The target is the nascent polypeptide-associated complex subunit alpha-like UBA domain-containing protein from land plants (Embryophyta), possibly just one domain of it.

Target sequence: MEGGGGGEEGMIESREDSKDLQQQSKALDKLTDHVEDRQLDSTRVQEAMASISAAKEADLNAMRLREKELAAVKINAAEVDIIAIELELDKKVAERTLREHKGDAVAAIRYLLR

Starting nanobody, numbered sequentially along its chain: EVQLVESGGGLVRAGGSLRLSCAASLRTPDGIILRSGWFRQDPGKEREFVAAIWSLIRRTSYPDSVKGRFTISKDNARNAVYLQMNNLKPEDTAVYYCAVTVLSSGPSGLGIYWGQGTQVTVSS

The two are predicted to dock like this:
């Protein structure tokens, strides 16, 4: 009976972790659902947890793809230095902003000044 | 393209003051002025840095020879840069040039632009 406690995940999920904790789900959007009878269907709980895990995996994969796309953007290293020096920014911030604007230093600077 | 119009030079006695002005106009909408400044040059000598002001952050810079006597400032609404020169000395006599660096879109888009210069002469 992995999801049926009802205390922390449904009504009282303020205990953690624990037991989790998480398991009852407070930091995330939780939908309190009552099926027609009081027994919580462990299949529904498992499907909900799998859906949450799949969504997190998709988010991580999208982030990895975005980082790969940014790393492939051609940029002028001298323009990274210009942005960092003239705006007193960390070079990594200047570089990322330049990549996010397709290597257009003027667009990157205008964005930073918004 | 950038046009710079300088004014405010002239003859002044040692200990006196002058205020130089430089109005900049950008002909392309994609350029950003990064720094503005003043340089000076005696005939036969290298051009000497006098003052700089950053457009995007609050920073100014001066060499020791003028620090405390000269103040650079800007008026963003007018795209103008000023050099207030106080307690002038004969060694401050030179042609003073306004300069700006401009970043434009496209490869190798950083450029420096100069005014025509204005003469400052400090008499004993």
């Amino acid at each position: 009976m992995e999801g049926g406690g009802g205390g922390e995940e449904g009504m009282i999920e303020s205990r953690e972790d624990s037991k989790d904790l998480q398991q009852q789900s407070k930091a995330l959007d939780k939908l309190t659902d009552h099926v027609e009878d009081r027994q919580l269907d462990s299949t529904r709980v498992q499907e909900a947890m799998a859906s949450i895990s799949a969504a997190k995996e998709a988010d991580l994969n999208a982030m990895r793809l975005r980082e790969k796309e940014l790393a492939a953007v051609k940029i002028n290293a001298a323009e990274v230095d210009i942005i960092a020096i003239e705006l007193e920014l960390d070079k990594k911030v200047a570089e990322r902003t330049l990549r996010e604007h397709k290597g257009d230093a003027v667009a990157a600077i205008r964005y930073l000044l918004r | 393209e950038v046009q710079l119009v300088e004014s405010g030079g002239g003859l002044v006695r040692a200990g006196g003051s002058l205020r130089l002005s430089c109005a900049a106009s950008l002909r392309t909408p994609d350029g950003i002025i990064l720094r503005s400044g003043w340089f000076r040059q005696d005939p036969g000598k290298e051009r000497e840095f006098v003052a700089a002001i950053w457009s995007l952050i609050r920073r100014t810079s001066y060499p020791d020879s003028v620090k405390g006597r000269f103040t650079i400032s800007k008026d963003n609404a007018r795209n103008a840069v000023y050099l207030q020169m106080n307690n002038l000395k004969p060694e401050d006599t030179a042609v003073y040039y306004c300069a700006v660096t401009v970043l434009s879109s496209g490869p190798s888009g950083l450029g420096i632009y100069w005014g025509q210069g204005t003469q400052v002469t400090v008499s004993s």

All structures here come from modelling, and every effect on binding is predicted from those models rather than measured.

## Positions 57 and 106

What happens when the nanobody takes I57N in CDR2 and G106F in CDR3? The pair is computed to be unfavorable, so the starting design stays. Its Ile57 rests against the target's Leu87 and Glu88, while its Gly106 makes no lasting contact. The candidate cannot be placed reliably on the target. Polar asparagine may be a poor partner for a leucine, but the two edits cannot be judged separately.

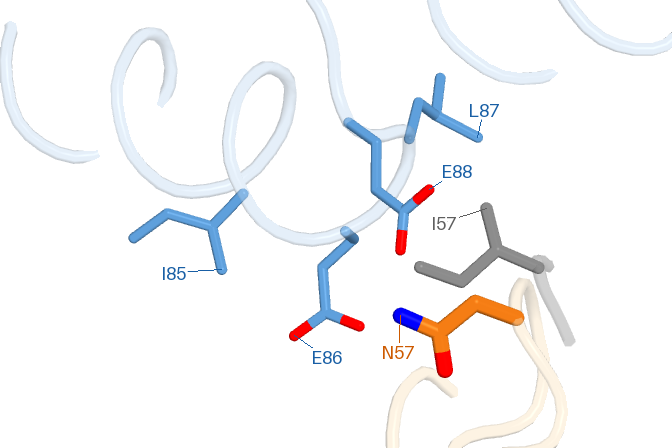
I57N near target Glu86, Leu87 and Glu88, with the old side chain in gray, the new one in orange and target residues in blue. Only one of the repeated predictions is pictured each time, with dashes for its possible hydrogen bonds; the text follows the consensus of the predictions, so the two can differ.

## Positions 34 and 57

How does the starting design respond to L34E in CDR1 with I57H in CDR2? The predicted effect is strongly negative, and both edits are dropped. The binder's Leu34 lies against target Glu86, so a glutamate there could bring like charges together. Histidine also replaces the hydrocarbon that met target Leu87. With no dependable bound structure, both explanations remain inferences.

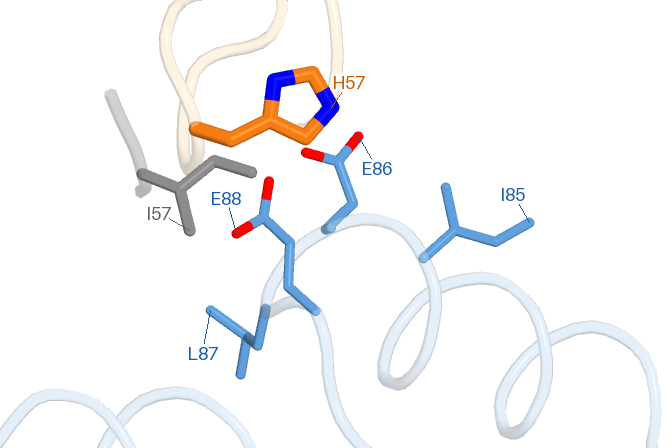
I57H beside target Glu86, Leu87 and Glu88.

## Position 106

What does G106Y in CDR3 do on its own? It is computed to be favorable, and this candidate becomes the best design so far. Where glycine had no regular partner, the binder's Tyr106 grazes target Asp104, and nearby Ser108 of the binder gains a hydrogen bond to target Glu79. The ring touches so little that the benefit may come from how the loop settles once it loses a flexible glycine.

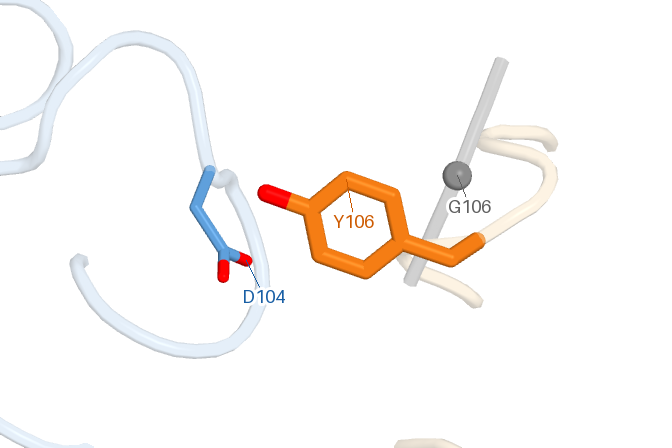
G106Y with target Asp104.

## Positions 34 and 56

With Tyr106 in place, what comes of L34A in CDR1 and L56F in CDR2? The predicted effect is negative, and neither edit is kept. The binder's Ala34 still meets target Glu86. Its Phe56 retains leucine's contacts with target Leu87, Ile109 and Leu113 and adds Glu86, but its Ile32 loses target Ile109. Shrinking one side chain while enlarging another may shift the hydrophobic fit, though either edit could be responsible.

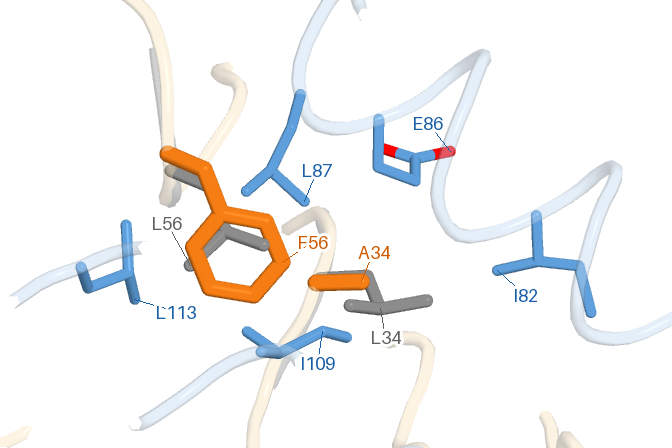
L56F and L34A among target Ile82, Glu86, Leu87, Ile109 and Leu113.

## Positions 35, 101 and 103

How does R35M in CDR1 fare alongside T101I and L103I in CDR3? The combination is computed to be highly unfavorable and is set aside. In the best design so far, Arg35 forms a salt bridge with target Glu86, Leu103 nestles against target Ile82, Ala105 and Val106, and Thr101 has no stable contact. The candidate yields no trustworthy binding arrangement. Methionine cannot supply the salt bridge, a plausible cause, but the two new branched side chains could also disturb CDR3.

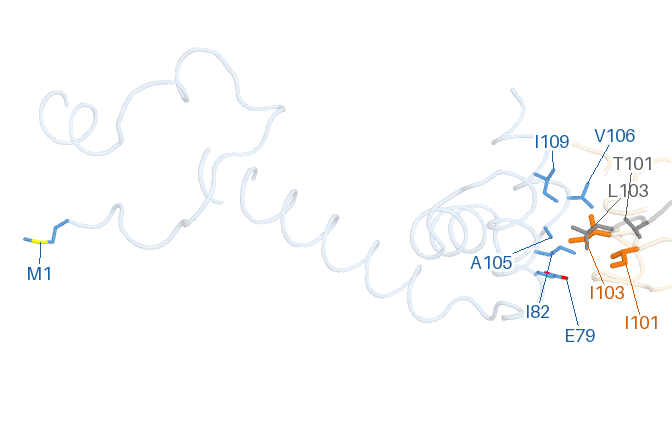
L103I and T101I near target Glu79, Ile82, Ala105, Val106 and Ile109.

## Position 31

What if G31I gives this CDR1 position a side chain? The predicted effect is essentially neutral, so glycine stays. The binder's Gly31 only brushes target Val106 and Arg110, whereas Ile31 makes a backbone hydrogen bond to Arg110. Such a bond needs no particular side chain, and the added bulk brings no evident advantage.

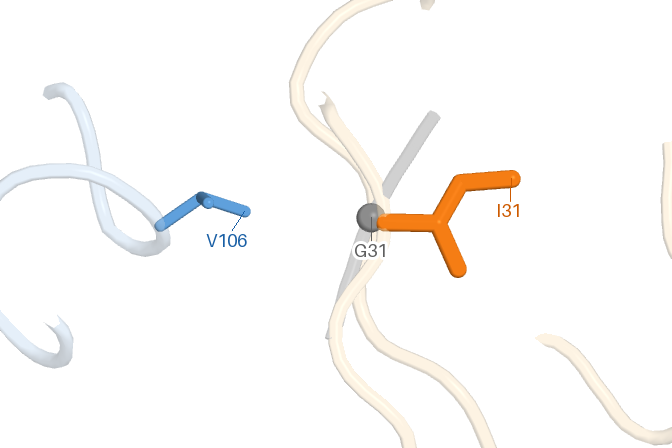
G31I next to target Val106.

## Positions 29, 101 and 106

Where does P29D in CDR1 lead when joined by T101I and Y106T in CDR3? The predicted effect is negative, and the best design so far stands. The binder's Asp29, like the proline, only skims target Arg110 and forms no salt bridge despite its opposite charge. Position 101 still has no steady partner. Thr106 gives up tyrosine's light touch on target Asp104, and the binder's Ser105 loses its hydrogen bond to that aspartate. This fits a supporting role for the tyrosine without isolating it.

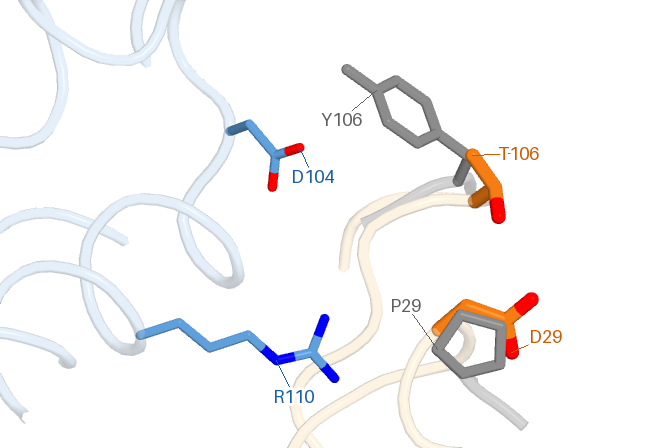
P29D and Y106T with target Asp104 and Arg110.

## Positions 31 and 32

What follows from the neighboring CDR1 edits G31P and I32L? Together they are computed to be unfavorable and are not carried forward. The binder's Pro31 keeps glycine's faint contact with target Arg110 but not with Val106. Its Leu32 covers target Val106 and Ile109, as isoleucine did, and reaches Arg110, to which binder Asp30 gains a backbone hydrogen bond. However, the binder's Leu56 comes away from target Leu113. The gains around CDR1 may come at the expense of CDR2 packing.

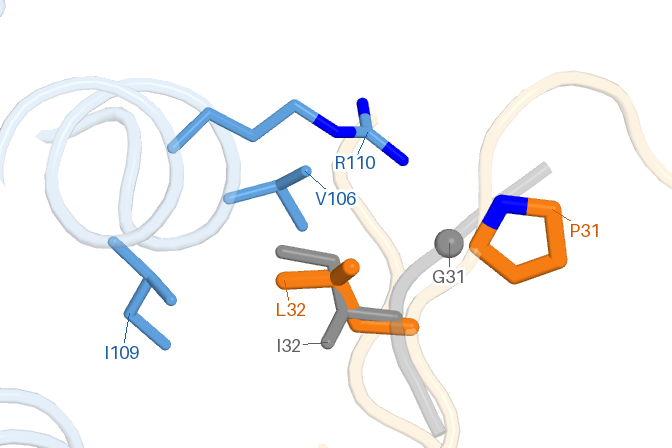
I32L and G31P beside target Val106, Ile109 and Arg110.

## Positions 105 and 110

How do S105A and L110E, both in CDR3, affect the design? Their predicted effect is negative, so both are discarded. The binder's Ala105 still sits against target Val106 but lacks the hydroxyl that lets serine hydrogen-bond to target Asp104. Its Glu110 contacts target Ile82 as leucine did, now placing a charge against a hydrophobic side chain. Either mismatch could account for the result.

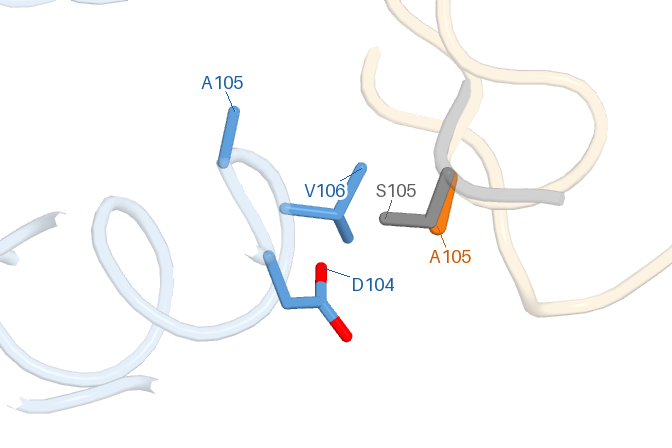
S105A near target Asp104, Ala105 and Val106.

## Positions 28, 56 and 104

What about T28S in CDR1, L56F in CDR2 and S104E in CDR3 together? This set is computed to be favorable, and all three edits join Tyr106 in the best design so far. The binder's position 28 has no consistent contact before or after, and its Glu104 touches target Val106 as lightly as serine did. Phe56 lies against target Leu87 and Leu113, without leucine's contact to Ile109 in this model.

An aromatic ring suits such a hydrophobic patch, but the contacts do not explain the gain. L56F also appeared in an unfavorable candidate with L34A, so it cannot simply take the credit.

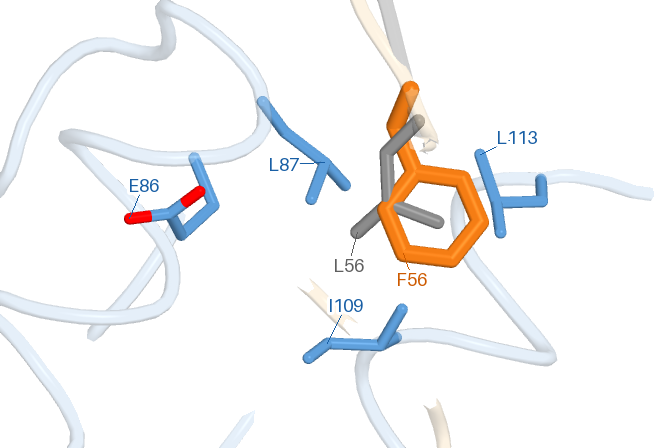
L56F among target Glu86, Leu87, Ile109 and Leu113.

## Positions 35 and 57

On this updated design, what do R35S in CDR1 and I57V in CDR2 bring? The predicted effect is sharply negative, and neither is adopted. The model finds no convincing placement for the candidate. Serine is too short and lacks the charge to replace the binder's salt bridge to target Glu86, while valine offers target Leu87 and Glu88 less surface than isoleucine. Both losses may contribute.

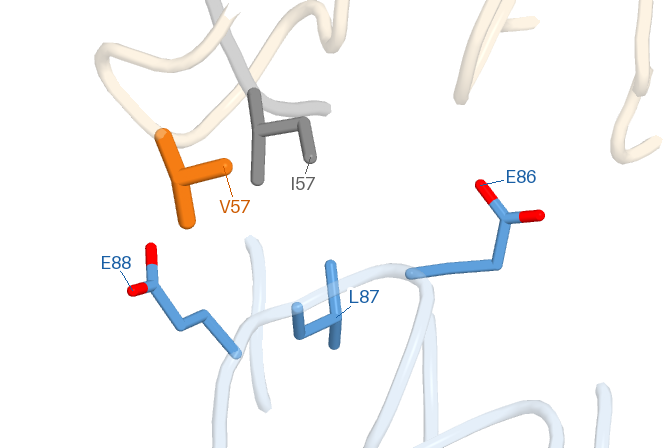
I57V beside target Glu86, Leu87 and Glu88.

## Position 57

What does I57T in CDR2 do as the only edit? It is computed to be strongly unfavorable, so Ile57 remains. The binder's Thr57 keeps the contact with target Glu88 but loses Leu87. Threonine branches like isoleucine yet is shorter and more polar, which suggests that this position needs enough hydrocarbon to reach the leucine. The earlier candidates with asparagine, histidine and valine here are consistent with that reading.

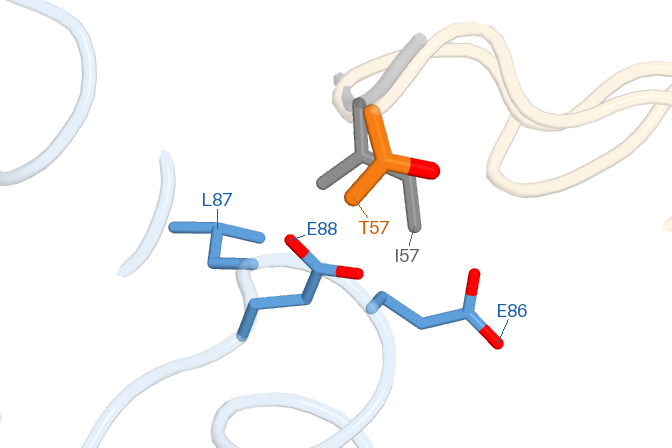
I57T with target Glu86, Leu87 and Glu88.

## Positions 57 and 103

How does I57D in CDR2 combine with L103F in CDR3? The predicted effect is negative by a wide margin, and the candidate is dropped. The binder's Asp57 holds neither target Leu87 nor Glu88, whose charge may repel it. Its Phe103 adds target Ile109 to leucine's contacts with Ile82 and Ala105.

Elsewhere, binder Phe56, Ser108 and Leu110 gain packing against target Leu112, Glu79 and Glu86, respectively. But binder Arg35 stops packing against Glu86, Gly31 loses a backbone hydrogen bond to target Arg110, and Ser105 loses its bond to target Asp104. The interface appears to shift, and the new contacts do not seem to compensate.

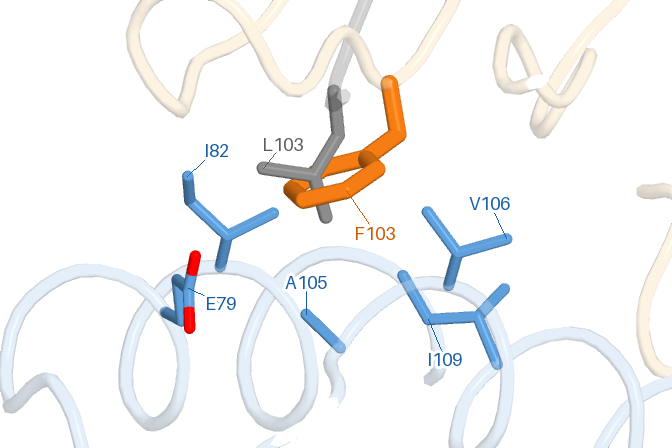
L103F among target Glu79, Ile82, Ala105, Val106 and Ile109.

## Positions 35 and 110

What results from R35S in CDR1 with L110S in CDR3? The two are computed to be very unfavorable, leaving the best design so far unchanged. They remove the binder's salt bridge to target Glu86 and the leucine that covered target Ile82, and no reliable complex emerges. Each replacement of Arg35 has ended this way, which points to its importance, although other edits always came with it.

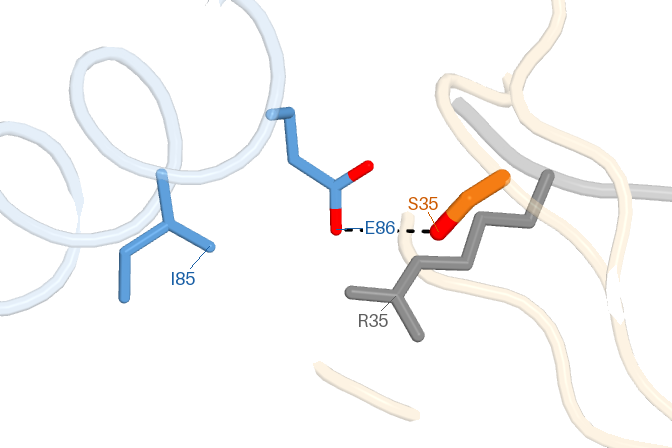
R35S near target Ile85 and Glu86.

## Positions 34 and 108

What happens with L34F in CDR1 and S108H in CDR3? The predicted effect is markedly negative, and both are left behind. Previously the binder's Leu34 met target Glu86 and its Ser108 hydrogen-bonded to target Glu79, but the candidate's position on the target is uncertain. A rigid ring may fit poorly where leucine sat, though histidine's share in the result is unknown.

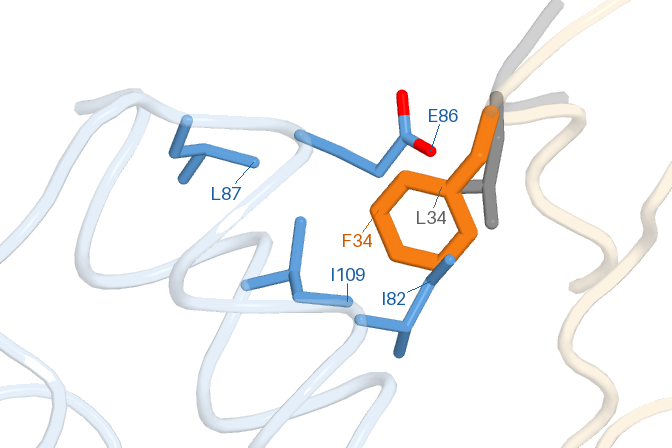
L34F near target Ile82, Glu86, Leu87 and Ile109.

## Positions 30 and 108

How does the design take D30N in CDR1 with S108P in CDR3? The pair is computed to be favorable and is carried into a new best design so far. The binder's Asn30 brushes target Val106 and Arg110 just as aspartate did. Its Pro108 gives up serine's hydrogen bond to target Glu79 and only grazes that residue, so the bond is evidently dispensable here. Proline may stiffen the loop, or removing a negative charge may help near an acidic target, but the contacts do not reveal the cause.

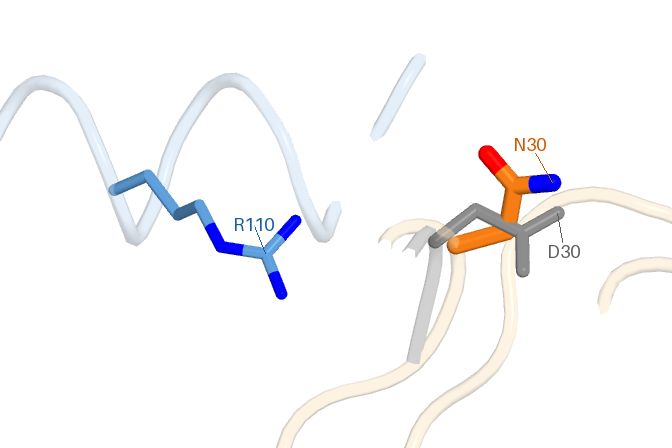
D30N beside target Arg110.

## Position 34

What does L34H in CDR1 do by itself? It is computed to be highly unfavorable, so Leu34 stays. The leucine rested against target Glu86, and with histidine the binder has no well-defined placement. Together with the glutamate, alanine and phenylalanine candidates, this suggests a need for a medium-sized, nonpolar side chain without a ring, even beside an acidic residue.

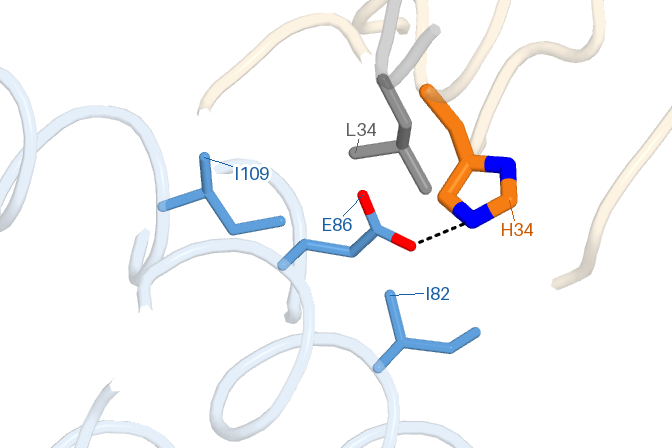
L34H near target Ile82, Glu86 and Ile109.

## The resulting design

The best design overall carries T28S, D30N, L56F, S104E, G106Y and S108P. Its predicted binding is far better than that of the starting nanobody, and its interface is modelled with confidence.

Final sequence: EVQLVESGGGLVRAGGSLRLSCAASLRSPNGIILRSGWFRQDPGKEREFVAAIWSFIRRTSYPDSVKGRFTISKDNARNAVYLQMNNLKPEDTAVYYCAVTVLESYPPGLGIYWGQGTQVTVSS

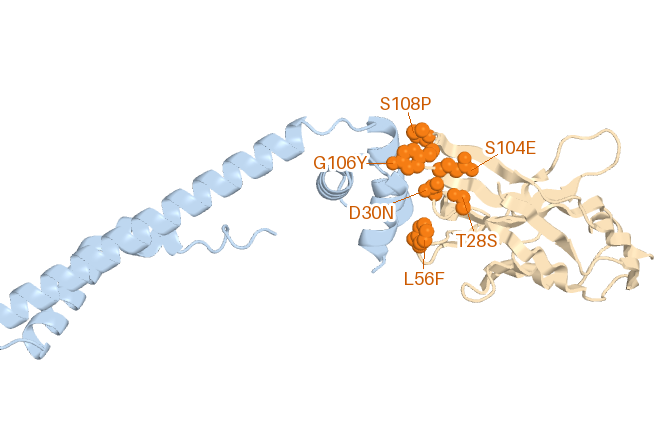
The whole final complex, with the target in pale blue, the binder in pale orange and side chains that differ from the start as orange spheres.

## What this target wants

The predictions favor a binder that covers the hydrophobic residues on the target's helices and pairs with the charges beside them. In the final model, binder Ile32 meets target Val106 and Ile109, Phe56 meets Leu87, Ile109 and Leu113, and Leu103 meets Ile82 and Ala105. The clearest preferences, each backed by a lone edit, are for the binder's Ile57 against target Leu87 and Glu88, and its Leu34 against target Glu86.

Among polar contacts, the models favor keeping binder Arg35 paired with target Glu86 and binder Ser105 bonded to target Asp104, though neither was changed alone. Binder Arg59 also forms a salt bridge with target Glu88, and the backbone at binder positions 29 and 31 hydrogen-bonds to target Arg110. Tyrosine is preferred to glycine at binder position 106, despite little direct contact.

The predictions argue against shorter or polar side chains at binder position 57, rings or charges at 34, loss of the positive charge at 35 and, more tentatively, polar residues at 110. They favor preserving this aliphatic packing and the salt bridge to target Glu86 over adding contacts that displace them.